Client: The target is a bacteriophage protein, or possibly one domain of it: MRKFRKKPVVIEAVQYTRNGLQAEQAAQWCGGDQTDNGCIIHTLEGDHLANYGDWIIKGVNGEFYPCKPDIFAKTYEDA

The starting nanobody, numbered sequentially along its chain: QVQLVESGGGLVQAGGSLRLSCAASGFTLSGYSTYWYRQAPGKEREWVAAILRGEDSERYADSVKGRFTISRDNAKNTVYLQMNSLKPEDTAVYYCNVKRRSYSYTVEDYWGQGTQVTVSA

Predicted starting complex, target first:
Amino acid sequence: MRKFRKKPVVIEAVQYTRNGLQAEQAAQWCGGDQTDNGCIIHTLEGDHLANYGDWIIKGVNGEFYPCKPDIFAKTYEDA
Amino acid sequence: QVQLVESGGGLVQAGGSLRLSCAASGFTLSGYSTYWYRQAPGKEREWVAAILRGEDSERYADSVKGRFTISRDNAKNTVYLQMNSLKPEDTAVYYCNVKRRSYSYTVEDYWGQGTQVTVSA
């Protein structure tokens, strides 16, 4: 088994919150759909709900996906 | 040619039930998330329910939770909205909408023409 190091990247992300304006801007930014339950994120593999408090991440290929806040805190830092 | 056709709307008394259908042609519904929206006169269109592509998880607006059920029949290429315990405030034109992120990374977004639901007191 060969070992590899993942290349470092800077990504854009926004936390999806119950603040109405911020939620609308986040949904517009990711091309998602606002619902009472959170924001629906459209991905190539399937659609996922970003719950309130989740982060919406724009990946290196420009695809959006949700991330739980505890995982986001472990995985990302300010650039 | 992609086409969505809603049917099943009509006039019903409060407390009654209706089942709306959204039949698709020119594509396979299971590859898309399907949404129901409604628009009452003089109001903005509002989201009602969704069945998400992939795991087929169902989501409902708070105002309809427990009363409405969304489902998909893949053999008929049709999504249903079962509406029970109808109220006058459910009166609206109901629209079927399907969405998917395409291989070009844009979101495909198709709408039906709508079906009228009228709930009398």

Consultant: All structures and outcomes here are computed predictions about the interface, not measurements.

Client: Consider aspartate in place of the binder's Glu55. Does it raise, lower or preserve binding?

Consultant: It raises predicted binding, so this becomes the working design. Neither side chain at this CDR2 position touches the target steadily, and the binder's Arg101 loses contact with target Thr43. The contacts don't explain the gain.

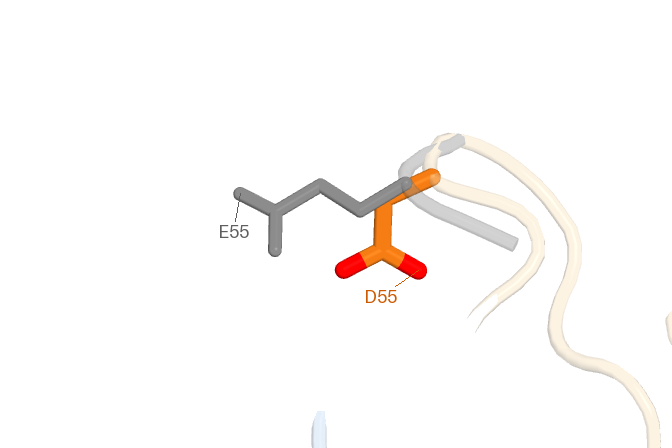
Aspartate in place of Glu55, with no target residue close enough to draw; close-ups show old side chains gray, new ones orange and target residues blue. The close-ups each come from a single predicted structure, whose polar contacts are dashed; the text follows the consensus of the predictions, so the two can differ.

Client: Would you expect tryptophan in place of Tyr35 to help engage the target?

Consultant: No, it should hinder engagement, so tyrosine stays. Both rings at this CDR1 position rest against target Asp33, Ile40 and His42, but tryptophan loses the hydrogen bond to Asp33. The binder's Arg53 also loses its salt bridge to target Asp47. New contacts, including target Thr35, apparently cannot replace the tyrosine hydroxyl.

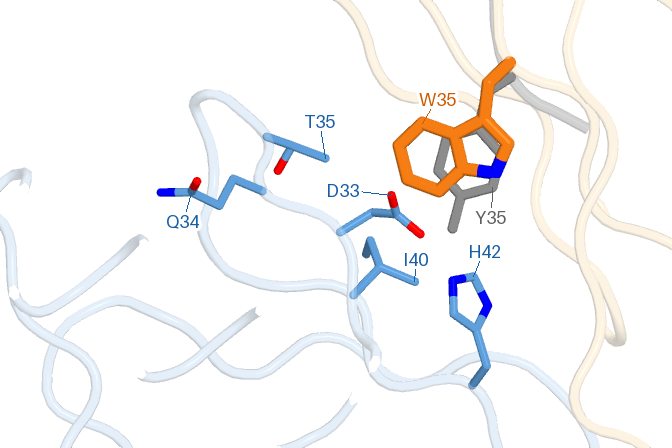
Tryptophan in place of Tyr35, near target Asp33, Thr35, Ile40 and His42.

Client: Suppose tyrosine were in place of Arg101. Would this be a poorer binder?

Consultant: Yes, a far poorer one by prediction, with no reliable placement on the target. This CDR3 arginine touches target His42 and hydrogen-bonds to the backbone of Cys30 and His42. Its several donors probably bridge those sites as a lone hydroxyl cannot, so it stays.

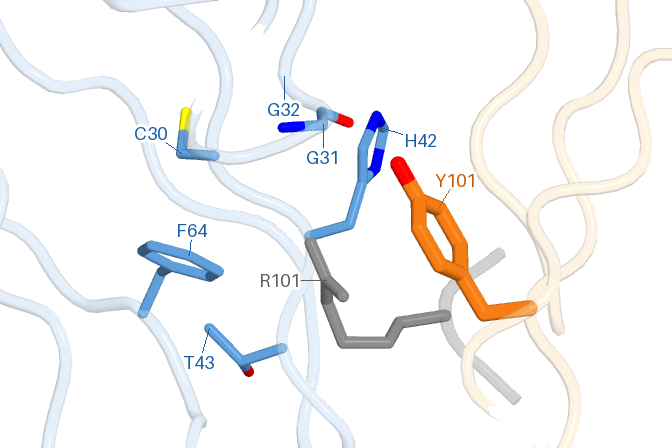
Tyrosine in place of Arg101, laid onto the earlier pose near target Cys30 and His42.

Client: Tell me whether serine in place of Tyr105 leaves binding better or worse than in the working design.

Consultant: Neither; predicted binding is about equal, and the edit isn't kept. The CDR3 tyrosine lies against target Leu44 and Glu63, while serine makes no lasting contact. The ring seems to contribute little.

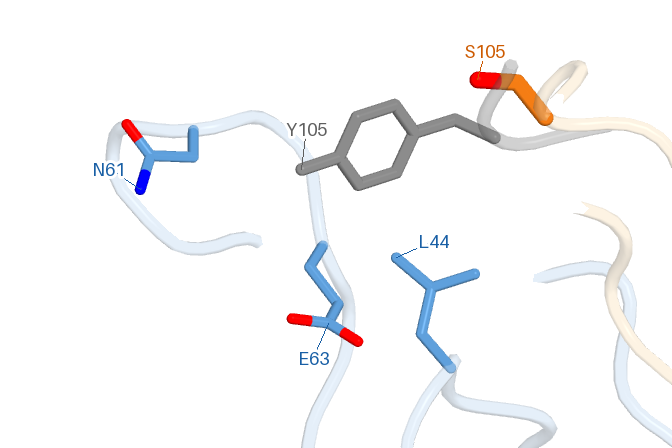
Serine in place of Tyr105, near target Leu44 and Glu63.

Client: Consider tyrosine in place of Arg101 together with histidine in place of Tyr105. What happens to binding?

Consultant: Predicted binding drops sharply, and both edits are discarded. The binder has no trustworthy position on the target. Replacing Arg101 alone does the same, so histidine's own effect is unknown.

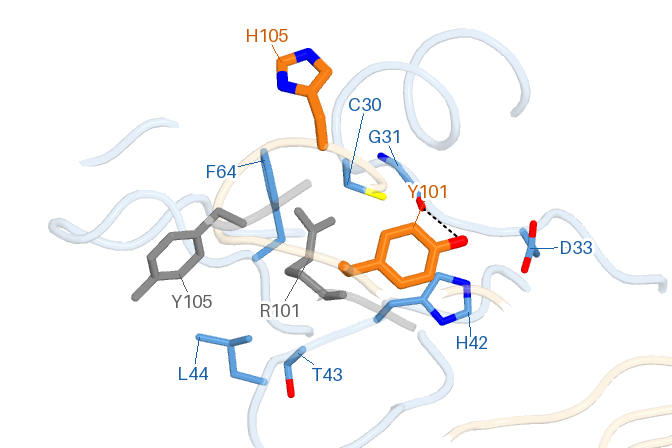
Tyrosine in place of Arg101 and histidine in place of Tyr105, near target Cys30, His42 and Leu44.

Client: Would you expect proline in place of Ala50 to help?

Consultant: No, it should hinder engagement severely, so alanine stays. This CDR2 residue only grazes target Ile40, yet with proline the binding arrangement becomes uncertain. Proline restricts the backbone and lacks an amide hydrogen, which may distort the neighboring binding residues.

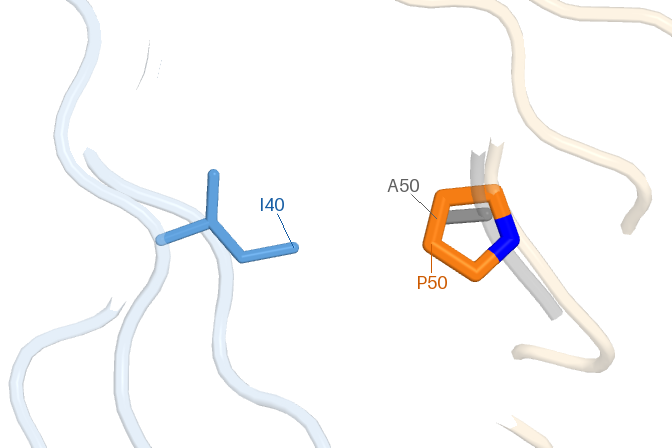
Proline in place of Ala50, near target Ile40.

Client: Suppose tryptophan were in place of Lys99. Would binding suffer?

Consultant: Yes, greatly, in the prediction, and no dependable complex emerges. Lys99 in CDR3 touches target His42 and forms a salt bridge with Asp33. A bulky neutral ring cannot pair charges and may crowd the site. Lysine stays.

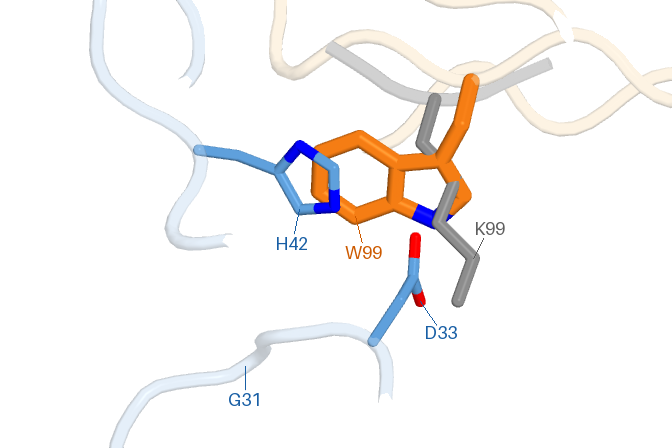
Tryptophan in place of Lys99, near target Asp33 and His42.

Client: Tell me whether lysine in place of Arg53 is better or worse.

Consultant: Neither; computed binding looks about equal, so arginine remains in CDR2. Lysine loses the salt bridge to target Asp47 and the hydrogen bond to Thr43's backbone. It still touches Gly46 and Asp47 and keeps the backbone hydrogen bonds with Leu44 and Asp47. The salt bridge therefore seems dispensable.

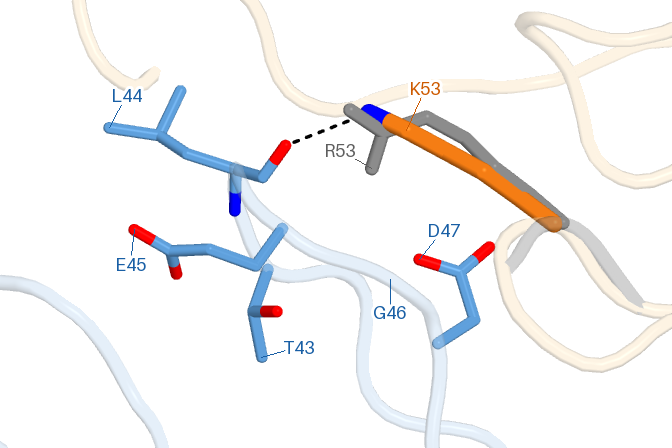
Lysine in place of Arg53, beside target Thr43 through Asp47.

Client: Consider glutamate in place of Leu52. How does binding respond?

Consultant: Predicted binding falls steeply, with no convincing fit, so leucine stays. This CDR2 residue makes a hydrophobic contact with target Ile40. Glutamate would put a negative charge against that greasy side chain and near target Asp47, both probably unfavorable.

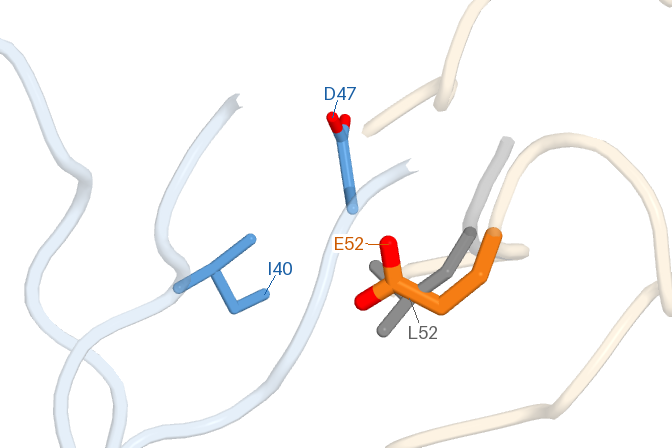
Glutamate in place of Leu52, laid onto the earlier pose near target Ile40 and Asp47.

Client: Would you expect asparagine in place of Ser33 to help?

Consultant: No, it should hurt badly, and the binder's placement becomes unreliable. Ser33 in CDR1 hydrogen-bonds to target Asp47. Asparagine can donate hydrogen bonds too, but may be too large for this spot. Serine stays.

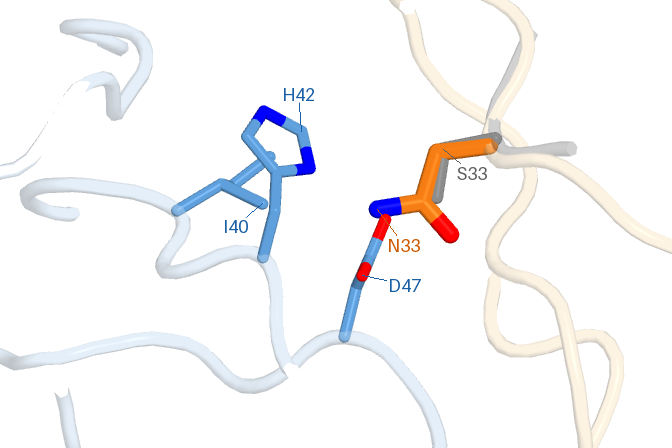
Asparagine in place of Ser33, laid onto the earlier pose near target Ile40, His42 and Asp47.

Client: Suppose isoleucine were in place of Arg53. Would this be a poorer binder?

Consultant: Yes, it is predicted to be poorer, with an uncertain pose, and is dropped. Unlike arginine or lysine, isoleucine has no side-chain donor for the backbone of target Leu44, which may be the problem.

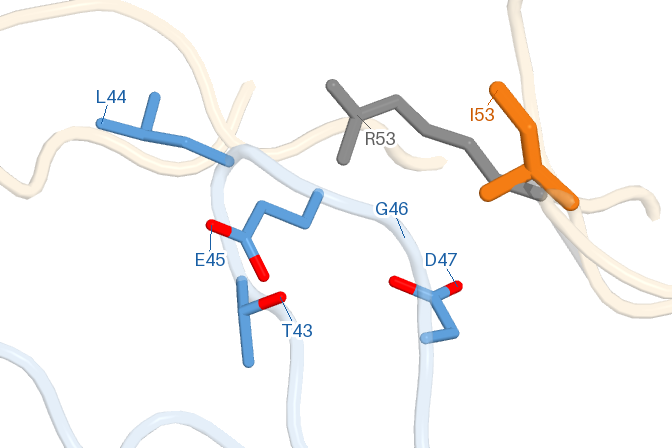
Isoleucine in place of Arg53, beside target Thr43 through Asp47.

Client: Tell me whether histidine in place of Arg59 is better or worse.

Consultant: Better, by prediction, and it joins the working design. Both residues at this CDR2 position lean on target Leu49, but the binder's Leu52 now also reaches target Asp47 and His48. The compact ring may let this region settle closer.

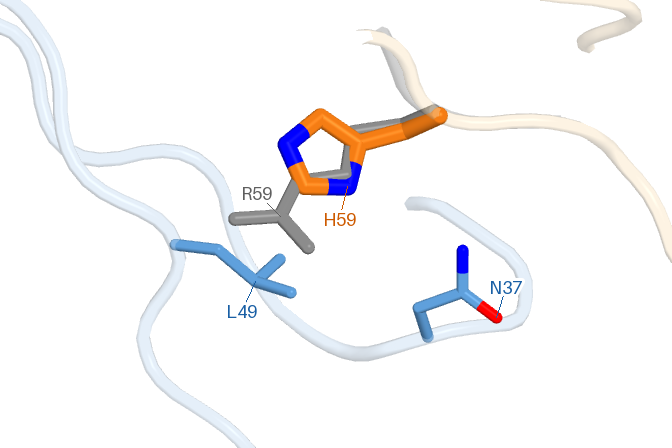
Histidine in place of Arg59, near target Asn37 and Leu49.

Client: Consider asparagine in place of Tyr105 together with isoleucine in place of Val107. Does that raise, lower or preserve binding?

Consultant: It raises predicted binding, and both CDR3 edits carry forward. Asparagine trades tyrosine's contacts with target Leu44 and Gly62 for a hydrogen bond to Gly62's backbone. The larger isoleucine keeps valine's contact with target Gly31 and adds His42. Either or both could account for the gain.

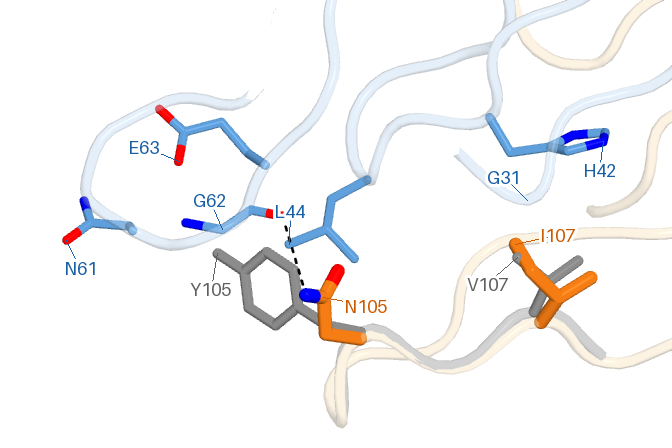
Asparagine in place of Tyr105 and isoleucine in place of Val107, near target Gly31, His42, Leu44 and Gly62.

Client: Would you expect isoleucine in place of Arg53 to help this working design?

Consultant: No, it should hinder engagement, so it isn't kept. Isoleucine touches target Gly46 and Asp47 and retains the backbone-to-backbone bond with Asp47. However, the salt bridge and the hydrogen bonds to Thr43 and Leu44 vanish, and the binder's Leu52 loses target His48. Comparison with lysine points to the Leu44 bond as the costly loss.

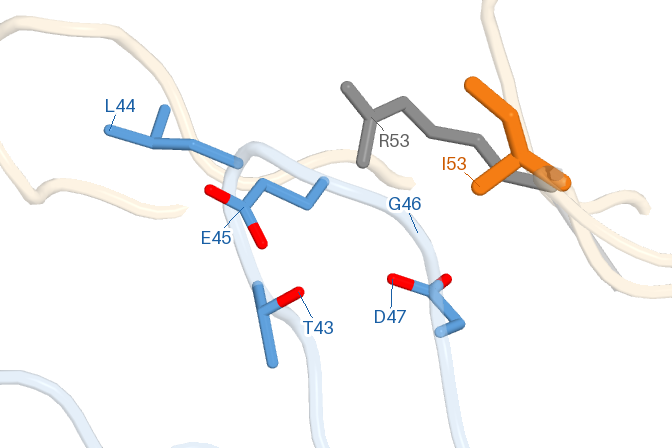
Isoleucine in place of Arg53 in the updated design, near target Leu44, Gly46 and Asp47.

Client: Suppose threonine were in place of Ile107. Would binding be poorer?

Consultant: Yes, the prediction is poorer, so isoleucine stays. The smaller, polar threonine loses steady contact with target Gly31 and His42, and the binder's Arg101 loses its bond to target Cys30's backbone. Hydrophobic bulk here may also brace that arginine.

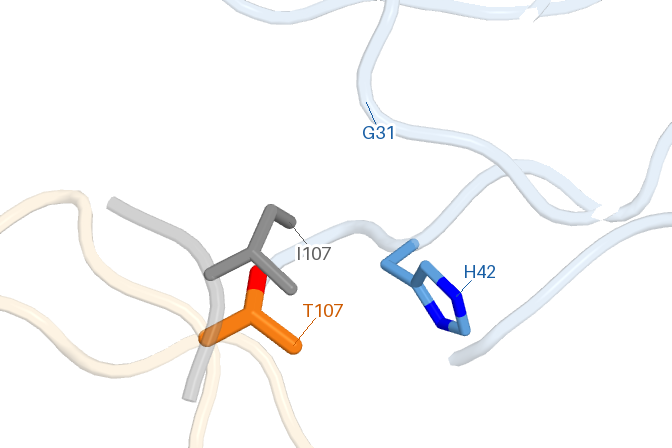
Threonine in place of Ile107, near target Gly31 and His42.

Client: Tell me whether tyrosine in place of Arg101 now leaves binding better or worse.

Consultant: Worse, as modelled, and arginine remains. This time the ring settles against target His42, Thr43 and Leu44, but the hydrogen bonds to the backbone of Cys30 and His42 are gone. Extra surface contact seems a poor substitute.

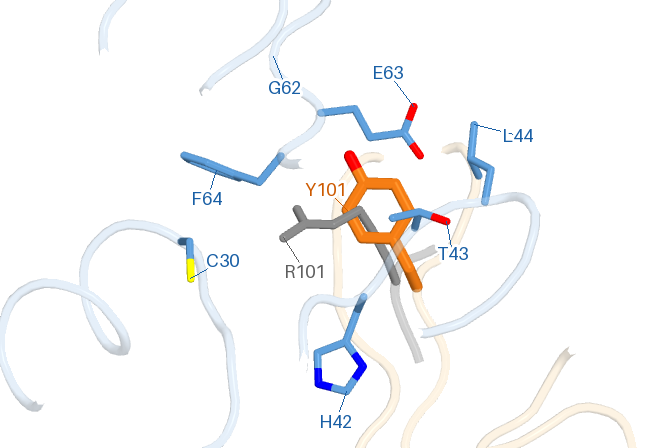
Tyrosine in place of Arg101, near target Cys30, His42, Thr43 and Leu44.

Client: Consider threonine in place of Ala50. What does it do to binding?

Consultant: It roughly preserves predicted binding and isn't adopted. Threonine makes fuller contact with target Ile40, without evident benefit. The position seems to tolerate modest growth, so proline's trouble more likely lies in the backbone.

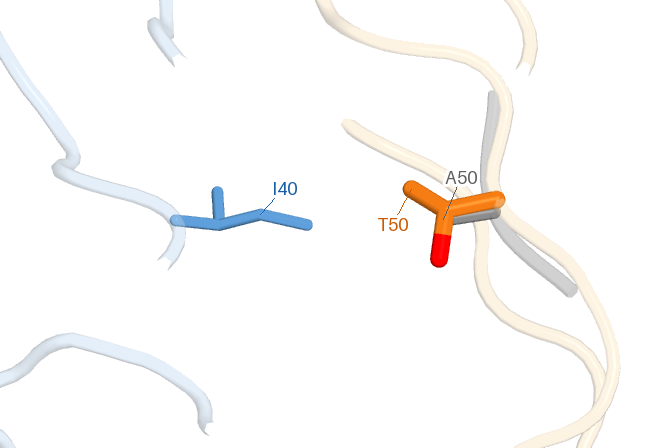
Threonine in place of Ala50, near target Ile40.

Client: Would you expect asparagine in place of Leu52 to help?

Consultant: No, it should hinder engagement, so leucine stays. Asparagine still touches target Ile40 and Asp47 but loses His48. It is similar in size and polar, which, alongside glutamate's result, suggests this site prefers a hydrophobic residue.

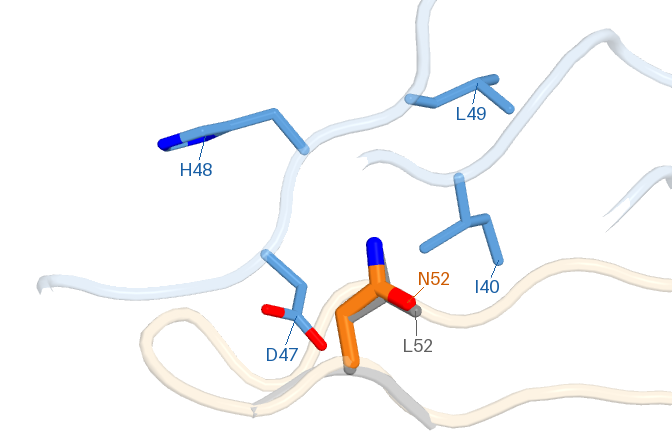
Asparagine in place of Leu52, near target Ile40, Asp47 and His48.

Client: Suppose tyrosine were in place of Arg53. Would this be a poorer binder?

Consultant: No, a better one by prediction, and it is kept. Tyrosine gives up the salt bridge to target Asp47 and the bond to Thr43, but keeps the backbone hydrogen bonds with Leu44 and Asp47. Its ring lies along Leu44, Glu45, Gly46 and Asp47. Broad contact plus a donor for Leu44 probably explains the gain.

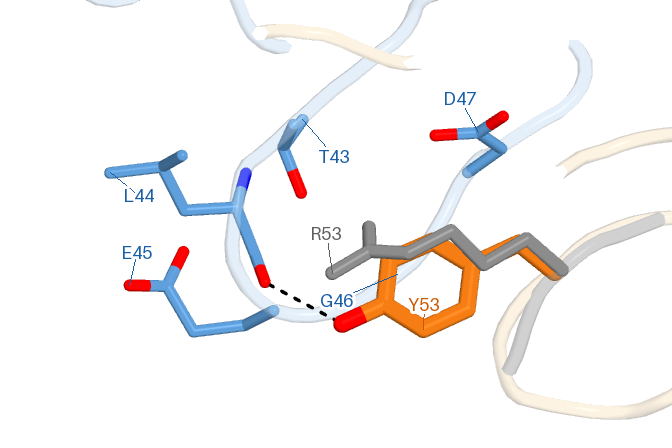
Tyrosine in place of Arg53, beside target Thr43 through Asp47.

Client: Which design is best overall?

Consultant: This last one, carrying Tyr53, Asp55, His59, Asn105 and Ile107. It has a confidently modelled interface and is predicted to bind far better than the start: QVQLVESGGGLVQAGGSLRLSCAASGFTLSGYSTYWYRQAPGKEREWVAAILYGDDSEHYADSVKGRFTISRDNAKNTVYLQMNSLKPEDTAVYYCNVKRRSYSNTIEDYWGQGTQVTVSA

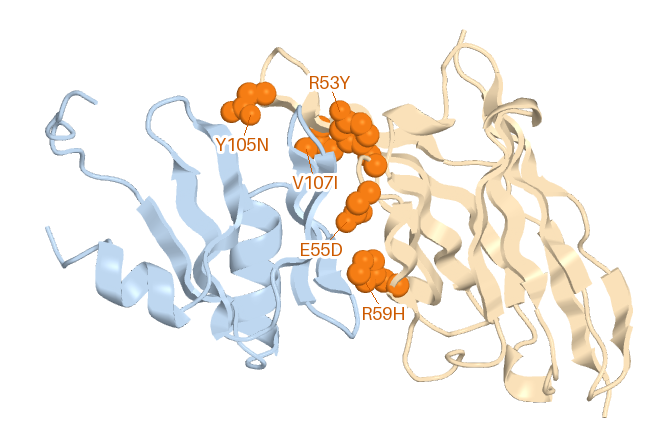
The final complex, with the target pale blue, the binder pale orange and changed side chains as orange spheres.

Client: What does this target want from a binder?

Consultant: The predictions favor well-placed hydrogen-bond donors supported by hydrophobic contact. On the binder, that means Lys99 and Tyr35 for target Asp33, a small Ser33 for target Asp47, and Arg101 for the backbone of target Cys30 and His42. Position 53 does best with a ring covering the target's Leu44 loop and bonding to its backbone.

They also favor hydrophobic Leu52 against target Ile40, hydrophobic Ile107 against target His42, and His59 beside target Leu49. Position 105 is more forgiving, and Asp55's benefit is unexplained. Framework Trp47 and Asp62 meet the target around Asp36 but are untested.

They argue against proline at binder position 50, polar residues at 52 or 107, asparagine at 33, and trading away the hydrogen bonds or salt bridge at 35, 99 or 101 for larger rings.